Nanobody edits against a Nocardioides pyridoxamine 5'-phosphate oxidase family protein

A tyrosine stands out at this site, sitting on a loop beside a histidine, with an arginine-bearing helix and a pair of aspartates nearby. The target is a pyridoxamine 5'-phosphate oxidase family protein from an unclassified Nocardioides, possibly just one domain of it, and the binder is a nanobody. All structures and binding effects here are computed, and none is measured.

Target sequence: MSDTGRLVDIDATESWALVGQQSVCRIAWTSGDGPVVIPVNHVVHDGALWVRTTAYSKMVREVDDVRVAVLVDDLDRTTHLGWSVQLRGIAQVHYHAEEVPEPVRALQTWAPGTRALWVELQPDQVTGRRLVADG

Starting nanobody: QVQLVESGGGLVQAGGSLRLSCAASGFTYEVWRMEWYRQAPGKEREGVARIRTDGHGTRYADSVKGRFTISRDNAKNTVYLQMNSLKPEDTAVYYCNVITIDPGYYYDSYWGQGTQVTVSA

Structure prediction before any mutation:
């Protein structure tokens, strides 16, 4: 059995497609006590990543207008092959529903009674990588 | 009792300047963010500028960047919008918006009554 894999770049178009196929990402930022990373649900719309969070989330206070990193990946448990995409940029919290695109906002309403805020990331850096079997 | 007192609107010729202010008082919880929005006749309300009260970050709409400056006096809970190089397209009702946050991270939003800015050609 070969343990050798090949690491290849994924262009921006494929990276966005892969990110859109997933519903959970890891978002990371610098907090007062150092770096923090948590899993959150996300959706992709028109070149931006949108995270739905509750209005009562500590994350909202700490990421608004702050540089963040988002990682989305899919690694096979057995082969350890797969892909990852990192998105970096300044996050923006939207406090007013009219600022959120209607397709994105509509997703929040299928959980009635849940108050939500949206965090938008229009990344300035998108880095995709795939680990494929050597061949 | 929550009070938002806006001032500084009026009529000005194109190329001129105005300074808007909004004094916010009566909040029990921390004022987290102060914002300016505007609404022109027949258009939806749009964000103009916003500022965090902790001294980090400002954001401007592309249409006003370089011409408008948001600033805040934390001691007075007052936000300012310095509007330079005004254009007829800046004609709108300008609204102050204040976001508060309580210790449980509950966010609330408060709006002023608006102040009219009219820029003549």
């Amino acid at each position: 059995m070969s343990d050798t894999g090949r690491l290849v770049d994924i262009d921006a178009t494929e990276s966005w497609a892969l990110v859109g196929q997933q519903s959970v990402c890891r978002i990371a930022w610098t907090s007062g006590d150092g770096p923090v990373v948590i899993p959150v649900n996300h959706v992709v719309h028109d070149g931006a990543l949108w995270v739905r969070t509750t209005a009562y989330s500590k994350m909202v206070r700490e990421v608004d207008d702050v540089r963040v990193a988002v990682l989305v990946d899919d690694l096979d448990r057995t082969t350890h092959l797969g892909w990852s995409v990192q998105l970096r940029g300044i996050a923006q919290v939207h406090y007013h529903a009219e600022e959120v695109p209607e397709p994105v906002r509509a997703l929040q309403t299928w959980a009635p009674g849940t108050r939500a805020l949206w965090v938008e990331l229009q990344p300035d850096q998108v880095t995709g990588r795939r680990l494929v079997a050597d061949g | 009792q929550v009070q938002l007192v806006e001032s500084g609107g009026g009529l000005v010729q194109a190329g001129g300047s105005l300074r808007l202010s909004c004094a916010a008082s009566g909040f029990t919880y921390e004022v987290w963010r102060m914002e300016w929005y505007r609404q022109a006749p027949g258009k939806e309300r749009e964000g103009v500028a916003r500022i965090r009260t902790d001294g980090h970050g400002t954001r401007y709409a592309d249409s006003v960047k370089g011409r408008f400056t948001i600033s805040r006096d934390n001691a007075k809970n007052t936000v300012y919008l310095q509007m330079n190089s005004l254009k007829p397209e800046d004609t709108a009702v300008y609204y102050c918006n204040v976001i508060t946050i309580d210790p449980g991270y509950y966010y609330d939003s408060y709006w002023g009554q608006g102040t009219q800015v009219t820029v003549s050609a």

Numbering runs sequentially along each chain, with no antibody scheme. In the starting model, the binder's CDR3 lies across target Arg61 and Tyr95, its CDR1 and CDR2 arginines meet target Asp64 and Asp65, and its framework aromatics flank target His96. Each round edits the working design, the best so far, and is compared with it.

Round 1. With Y105D in CDR3, computed binding goes up. The tyrosine lies against target Ser57, Lys58 and Arg61, whereas the aspartate touches target Tyr56. Binder Arg33, Arg50 and Ser109 gain hydrogen bonds, while Trp32 and Glu35 lose theirs and Arg33 gives up its salt bridge to target Asp65. An acid plausibly suits this positively charged stretch, although it forms no salt bridge in this model. The edit is carried forward.

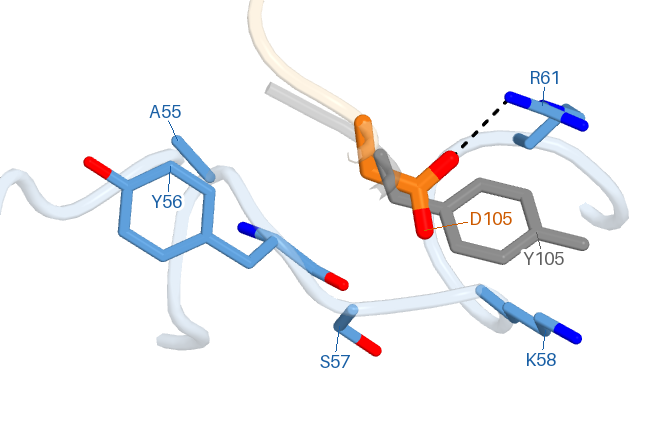
Y105D near target Tyr56, Ser57, Lys58 and Arg61, with the old side chain gray, the new one orange and target residues blue. Dashes in these pictures mark polar contacts in a single prediction; some don't hold up in repeat predictions, and the text doesn't count them.

Round 2. Y107D, also in CDR3, is disfavored by the calculation. The tyrosine rests against target Tyr95, Arg115 and Leu117. The aspartate touches and hydrogen-bonds to Tyr95, and its backbone bonds to Arg115, but it no longer reaches Leu117. Binder Tyr37 and Ser109 also lose hydrogen bonds to target His96. A short, charged side chain probably covers this partly nonpolar patch poorly, and Tyr107 stays.

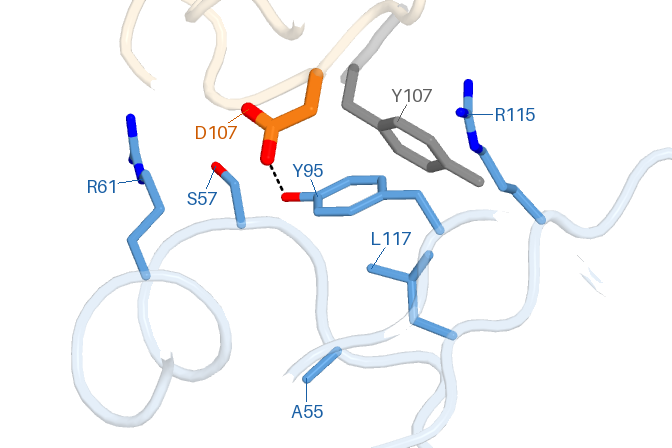
Y107D with target Tyr95, Arg115 and Leu117.

Round 3. D105L underperforms in silico. Leucine keeps the contact with target Tyr56 and adds one with Arg61, yet the surrounding polar contacts gained and lost in round 1 revert. The extra nonpolar contact seems a poor exchange for the acid, so Asp105 remains.

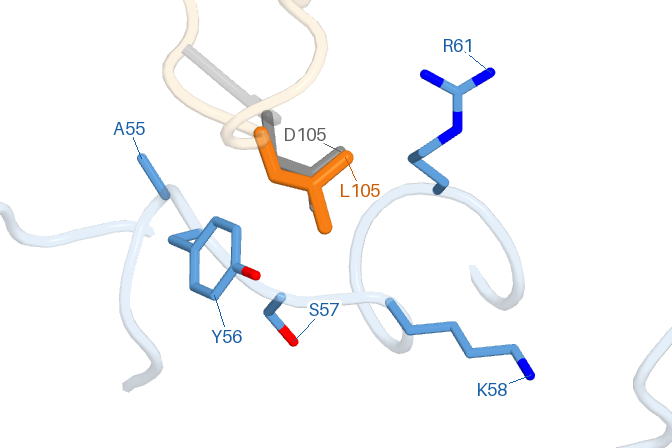
D105L beside target Tyr56 and Arg61.

Round 4. S109A in CDR3 leaves computed binding about level. The serine hydrogen-bonds to target His96, which alanine only grazes. Binder Glu35 picks up a bond to that histidine, and Trp32 gains contacts with target Asp64 and Tyr95, perhaps making up the loss. The working design keeps serine.

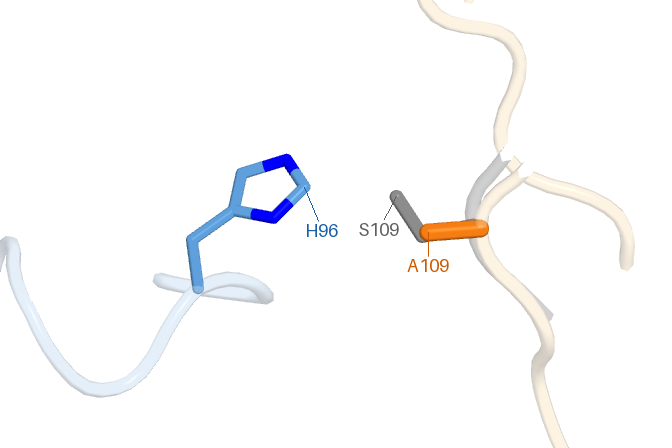
S109A next to target His96.

Round 5. The calculation has no clear preference for or against Y107M. Methionine keeps target Tyr95 but trades Arg115 and Leu117 for Val60 and Arg61, while its backbone hydrogen-bonds to Tyr95 and to the backbone of Ala55. Contacts shift elsewhere too, with binder Arg52 gaining a salt bridge and Tyr37 losing a hydrogen bond. A long, flexible side chain apparently finds a comparable fit, and the edit is not adopted.

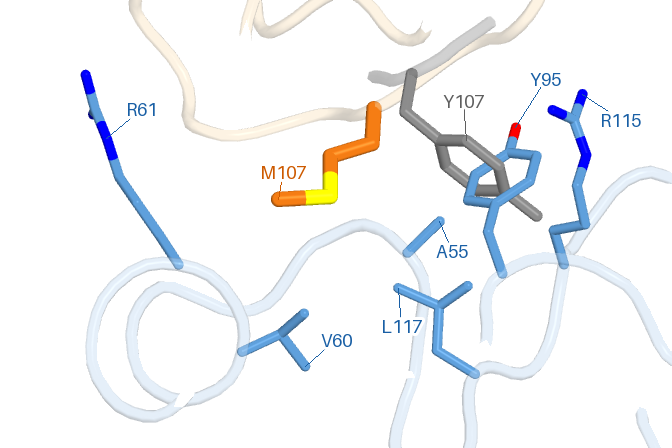
Y107M among target Ala55, Val60, Arg61, Tyr95, Arg115 and Leu117.

Round 6. Computed binding goes down with D105F. The ring reaches target Lys58 and Arg61 as well as the Tyr56 that aspartate touches, but the neighboring polar contacts revert as they do with leucine. Broader contact again appears not to replace the charge, and Asp105 is retained.

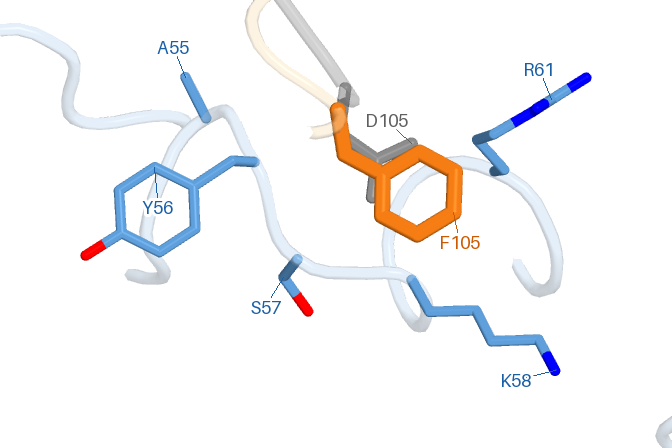
D105F near target Tyr56, Lys58 and Arg61.

Round 7. R50E in CDR2 underperforms in silico. The arginine forms a salt bridge with target Asp65 and a hydrogen bond with Gln92, while glutamate makes no lasting contact. The reversed charge probably repels the target's aspartate pair, and new hydrogen bonds from binder Trp32, Glu35 and His56 do not compensate. Arg50 stays.

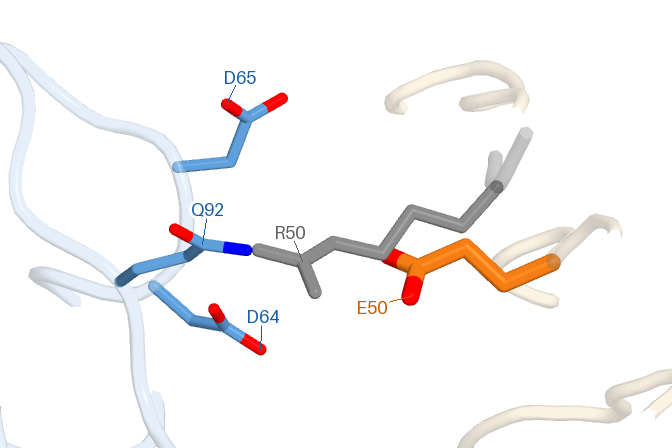
R50E with target Asp64, Asp65 and Gln92.

Round 8. N97Y, at the base of CDR3, is strongly disfavored by the calculation. The asparagine hydrogen-bonds to target His96. With tyrosine the complex cannot be placed reliably, so there are no new contacts to read. The position may have tight shape requirements, and the edit is dropped.

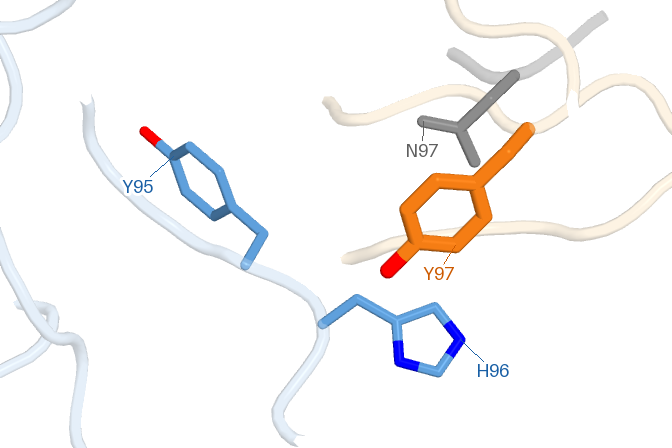
N97Y near target Tyr95 and His96.

Round 9. D105W sends computed binding down. Where aspartate rests against target Tyr56, tryptophan merely brushes Thr54, Ala55, Tyr56 and Arg115. Binder Trp32 regains its hydrogen bond to target Tyr95, but the large ring at 105 seems to give up the charge without finding a snug seat. Aspartate remains.

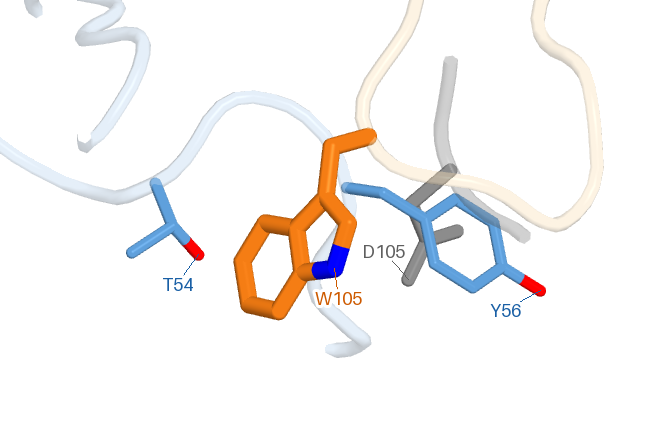
W105 from the D105W edit near target Thr54 and Tyr56, with the old binder laid onto the new pose.

Round 10. The calculation disfavors R52L in CDR2. The arginine donates a hydrogen bond to the backbone of target Asp64, whereas leucine can only lean against that residue. Losing a donor and a positive charge beside an acidic patch is the likely cost. Arg52 is kept.

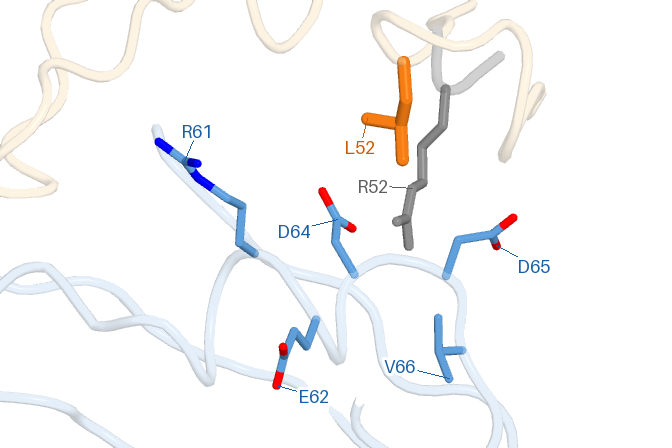
R52L beside target Glu62, Asp64 and Asp65.

Round 11. With G104F in CDR3, computed binding drops sharply. Neither residue holds a steady contact with the target, so direct contacts do not explain the result. Binder Arg33, Arg50 and Ser109 lose the hydrogen bonds gained in round 1, suggesting that bulk here may disturb the loop and its seating. Glycine stays.

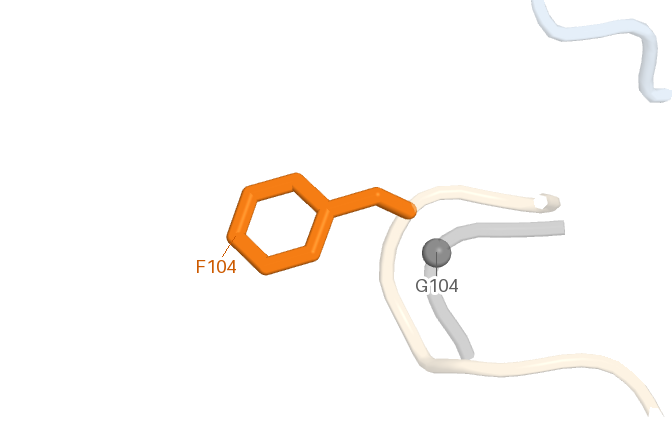
G104F, with no target residue close enough to be drawn.

Round 12. R52I underperforms in silico. Like leucine, isoleucine touches target Asp64 but cannot make the arginine's hydrogen bond to its backbone. No other contact changes, which strengthens the inference that this position needs a polar, probably positive, side chain. The edit is set aside.

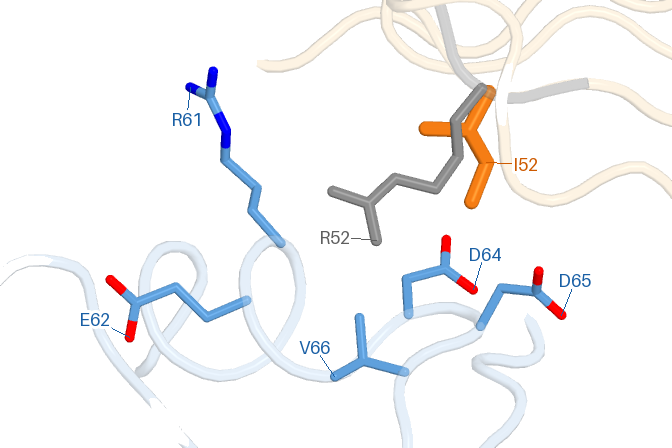
R52I beside target Glu62, Asp64 and Asp65.

Round 13. Computed binding falls steeply with N97Q. Glutamine retains the amide that asparagine offers to target His96 and is just one methylene longer, yet no dependable pose emerges. Exact geometry seems to matter more than the functional group, and Asn97 remains.

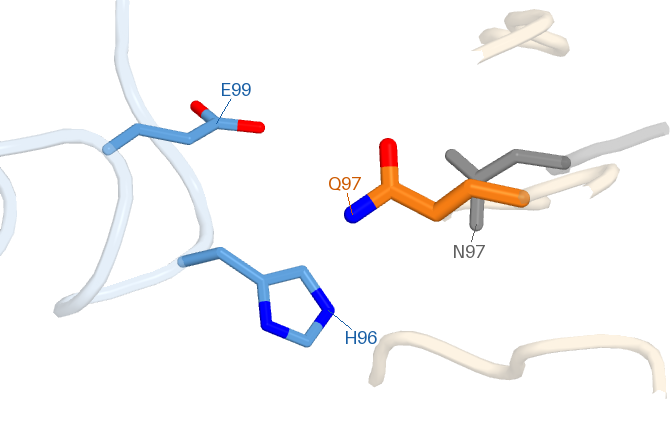
N97Q near target His96 and Glu99.

Round 14. I101Y in CDR3 outperforms the working design in silico. Isoleucine touches only target Arg61. Tyrosine keeps that contact, extends to target Tyr95 and hydrogen-bonds to it, while binder Asn97 loses its bond to target His96. A ring with a polar tip appears well suited to spanning the target's helix and loop. The edit joins Y105D in the working design.

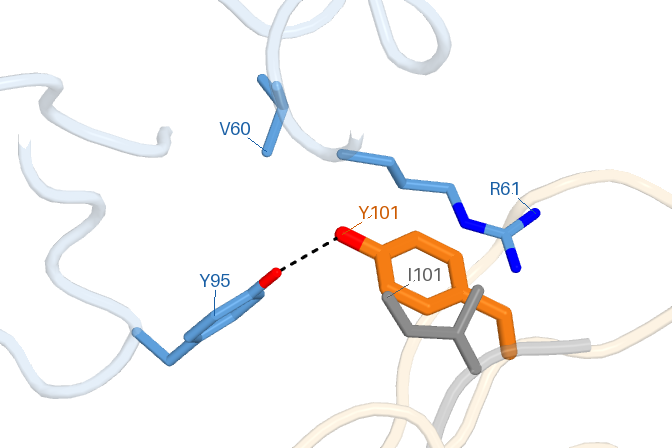
I101Y with target Val60, Arg61 and Tyr95.

Round 15. G104S makes little difference to computed binding. Glycine has no steady contact and serine only skims target Tyr56, while binder His56 gains a hydrogen bond to the backbone of target Asp65. Taken with round 11, this suggests room for a small residue but not a bulky one. Glycine is retained.

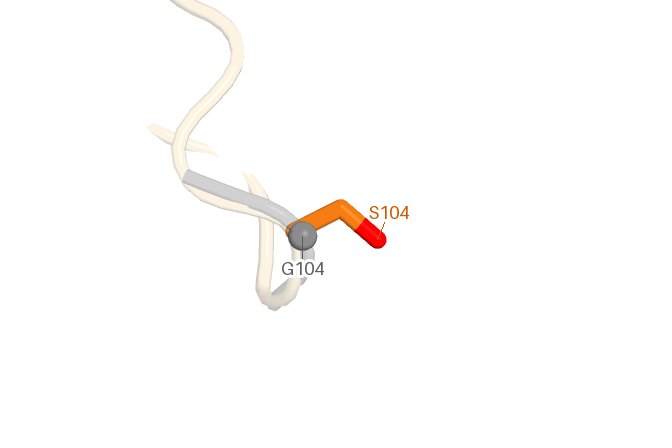
G104S, with no target residue near enough to be drawn.

Round 16. Y101F is disfavored by the calculation. Phenylalanine preserves the contacts with target Arg61 and Tyr95 but lacks the hydrogen bond to Tyr95. Since only the hydroxyl is removed, that bond probably contributes to the gain in round 14. Tyr101 stays.

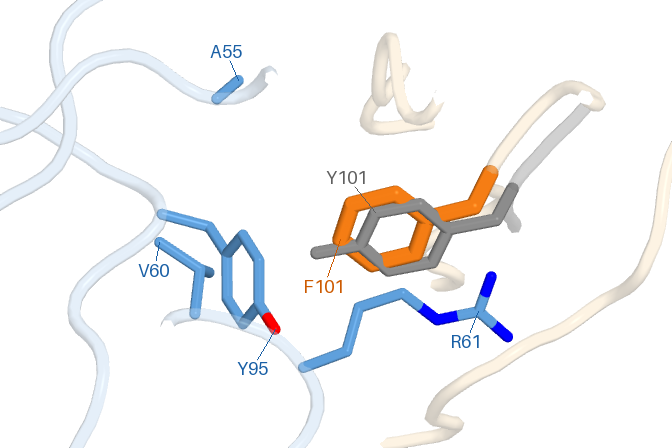
Y101F with target Arg61 and Tyr95.

Round 17. Y107F lowers computed binding. The ring still sits against target Tyr95, Arg115 and Leu117, but the hydrogen bond from this residue's backbone to Arg115 disappears. The hydroxyl may help position the ring, though methionine manages without one in round 5, so the contacts explain this only in part. Tyr107 is kept.

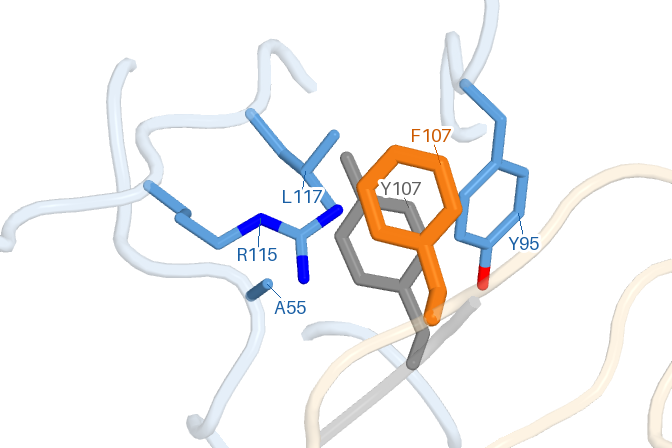
Y107F with target Tyr95, Arg115 and Leu117.

Round 18. N97P underperforms by a wide margin in silico. Asparagine now only grazes target His96, and so does proline. Binder Tyr37 and Ser109 lose their hydrogen bonds to that histidine, although Glu35 gains one. Proline may distort the base of CDR3, in keeping with a structural role for Asn97, which remains.

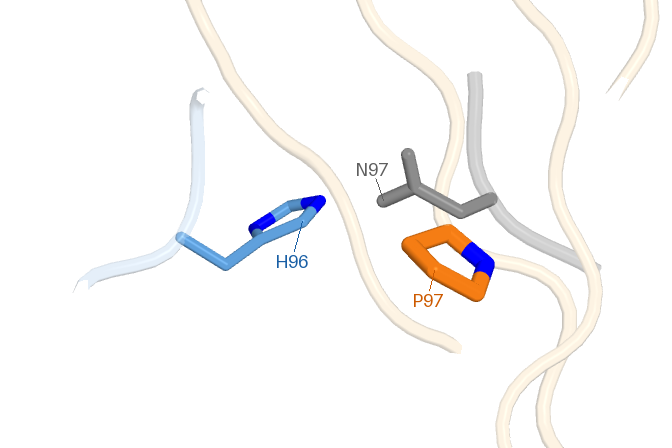
N97P next to target His96.

The best design overall is Y105D+I101Y, whose computed binding is far above that of the start. Its predicted interface is moderately confident, and in this model binder Asp105 touches target Ser57 and forms a salt bridge with Arg61.

Final nanobody: QVQLVESGGGLVQAGGSLRLSCAASGFTYEVWRMEWYRQAPGKEREGVARIRTDGHGTRYADSVKGRFTISRDNAKNTVYLQMNSLKPEDTAVYYCNVITYDPGDYYDSYWGQGTQVTVSA

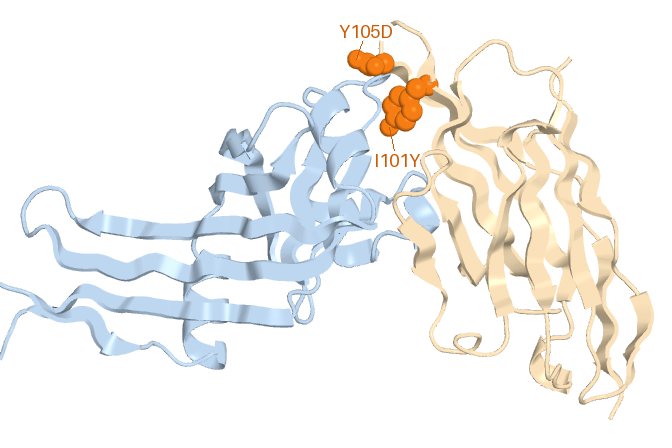
The whole final complex, with the target pale blue, the binder pale orange and the side chains changed by Y105D+I101Y as orange spheres.

Against this target, the predictions favor surrounding Tyr95 with side chains that offer both surface and hydrogen bonding. Binder position 101 does best with tyrosine, bridging target Arg61 and Tyr95. Position 107 suits tyrosine against target Tyr95, Arg115 and Leu117, with methionine comparable when tried and aspartate or phenylalanine worse.

The predictions also favor matching the site's charges: aspartate at binder position 105 near target Arg61, rather than leucine or an aromatic, and arginines at 50 and 52 facing target Asp65 and Asp64. An acid at 50 and branched hydrophobes at 52 are to be avoided. Binder Glu30 and Trp32 also meet target Arg61, Arg33 pairs with Asp64, and Tyr37 and Trp111 flank His96, though no edit tests these positions.

The largest predicted losses come at binder positions with little direct contact. The calculations favor keeping asparagine at 97 and a small residue at 104, probably to preserve the shape of CDR3.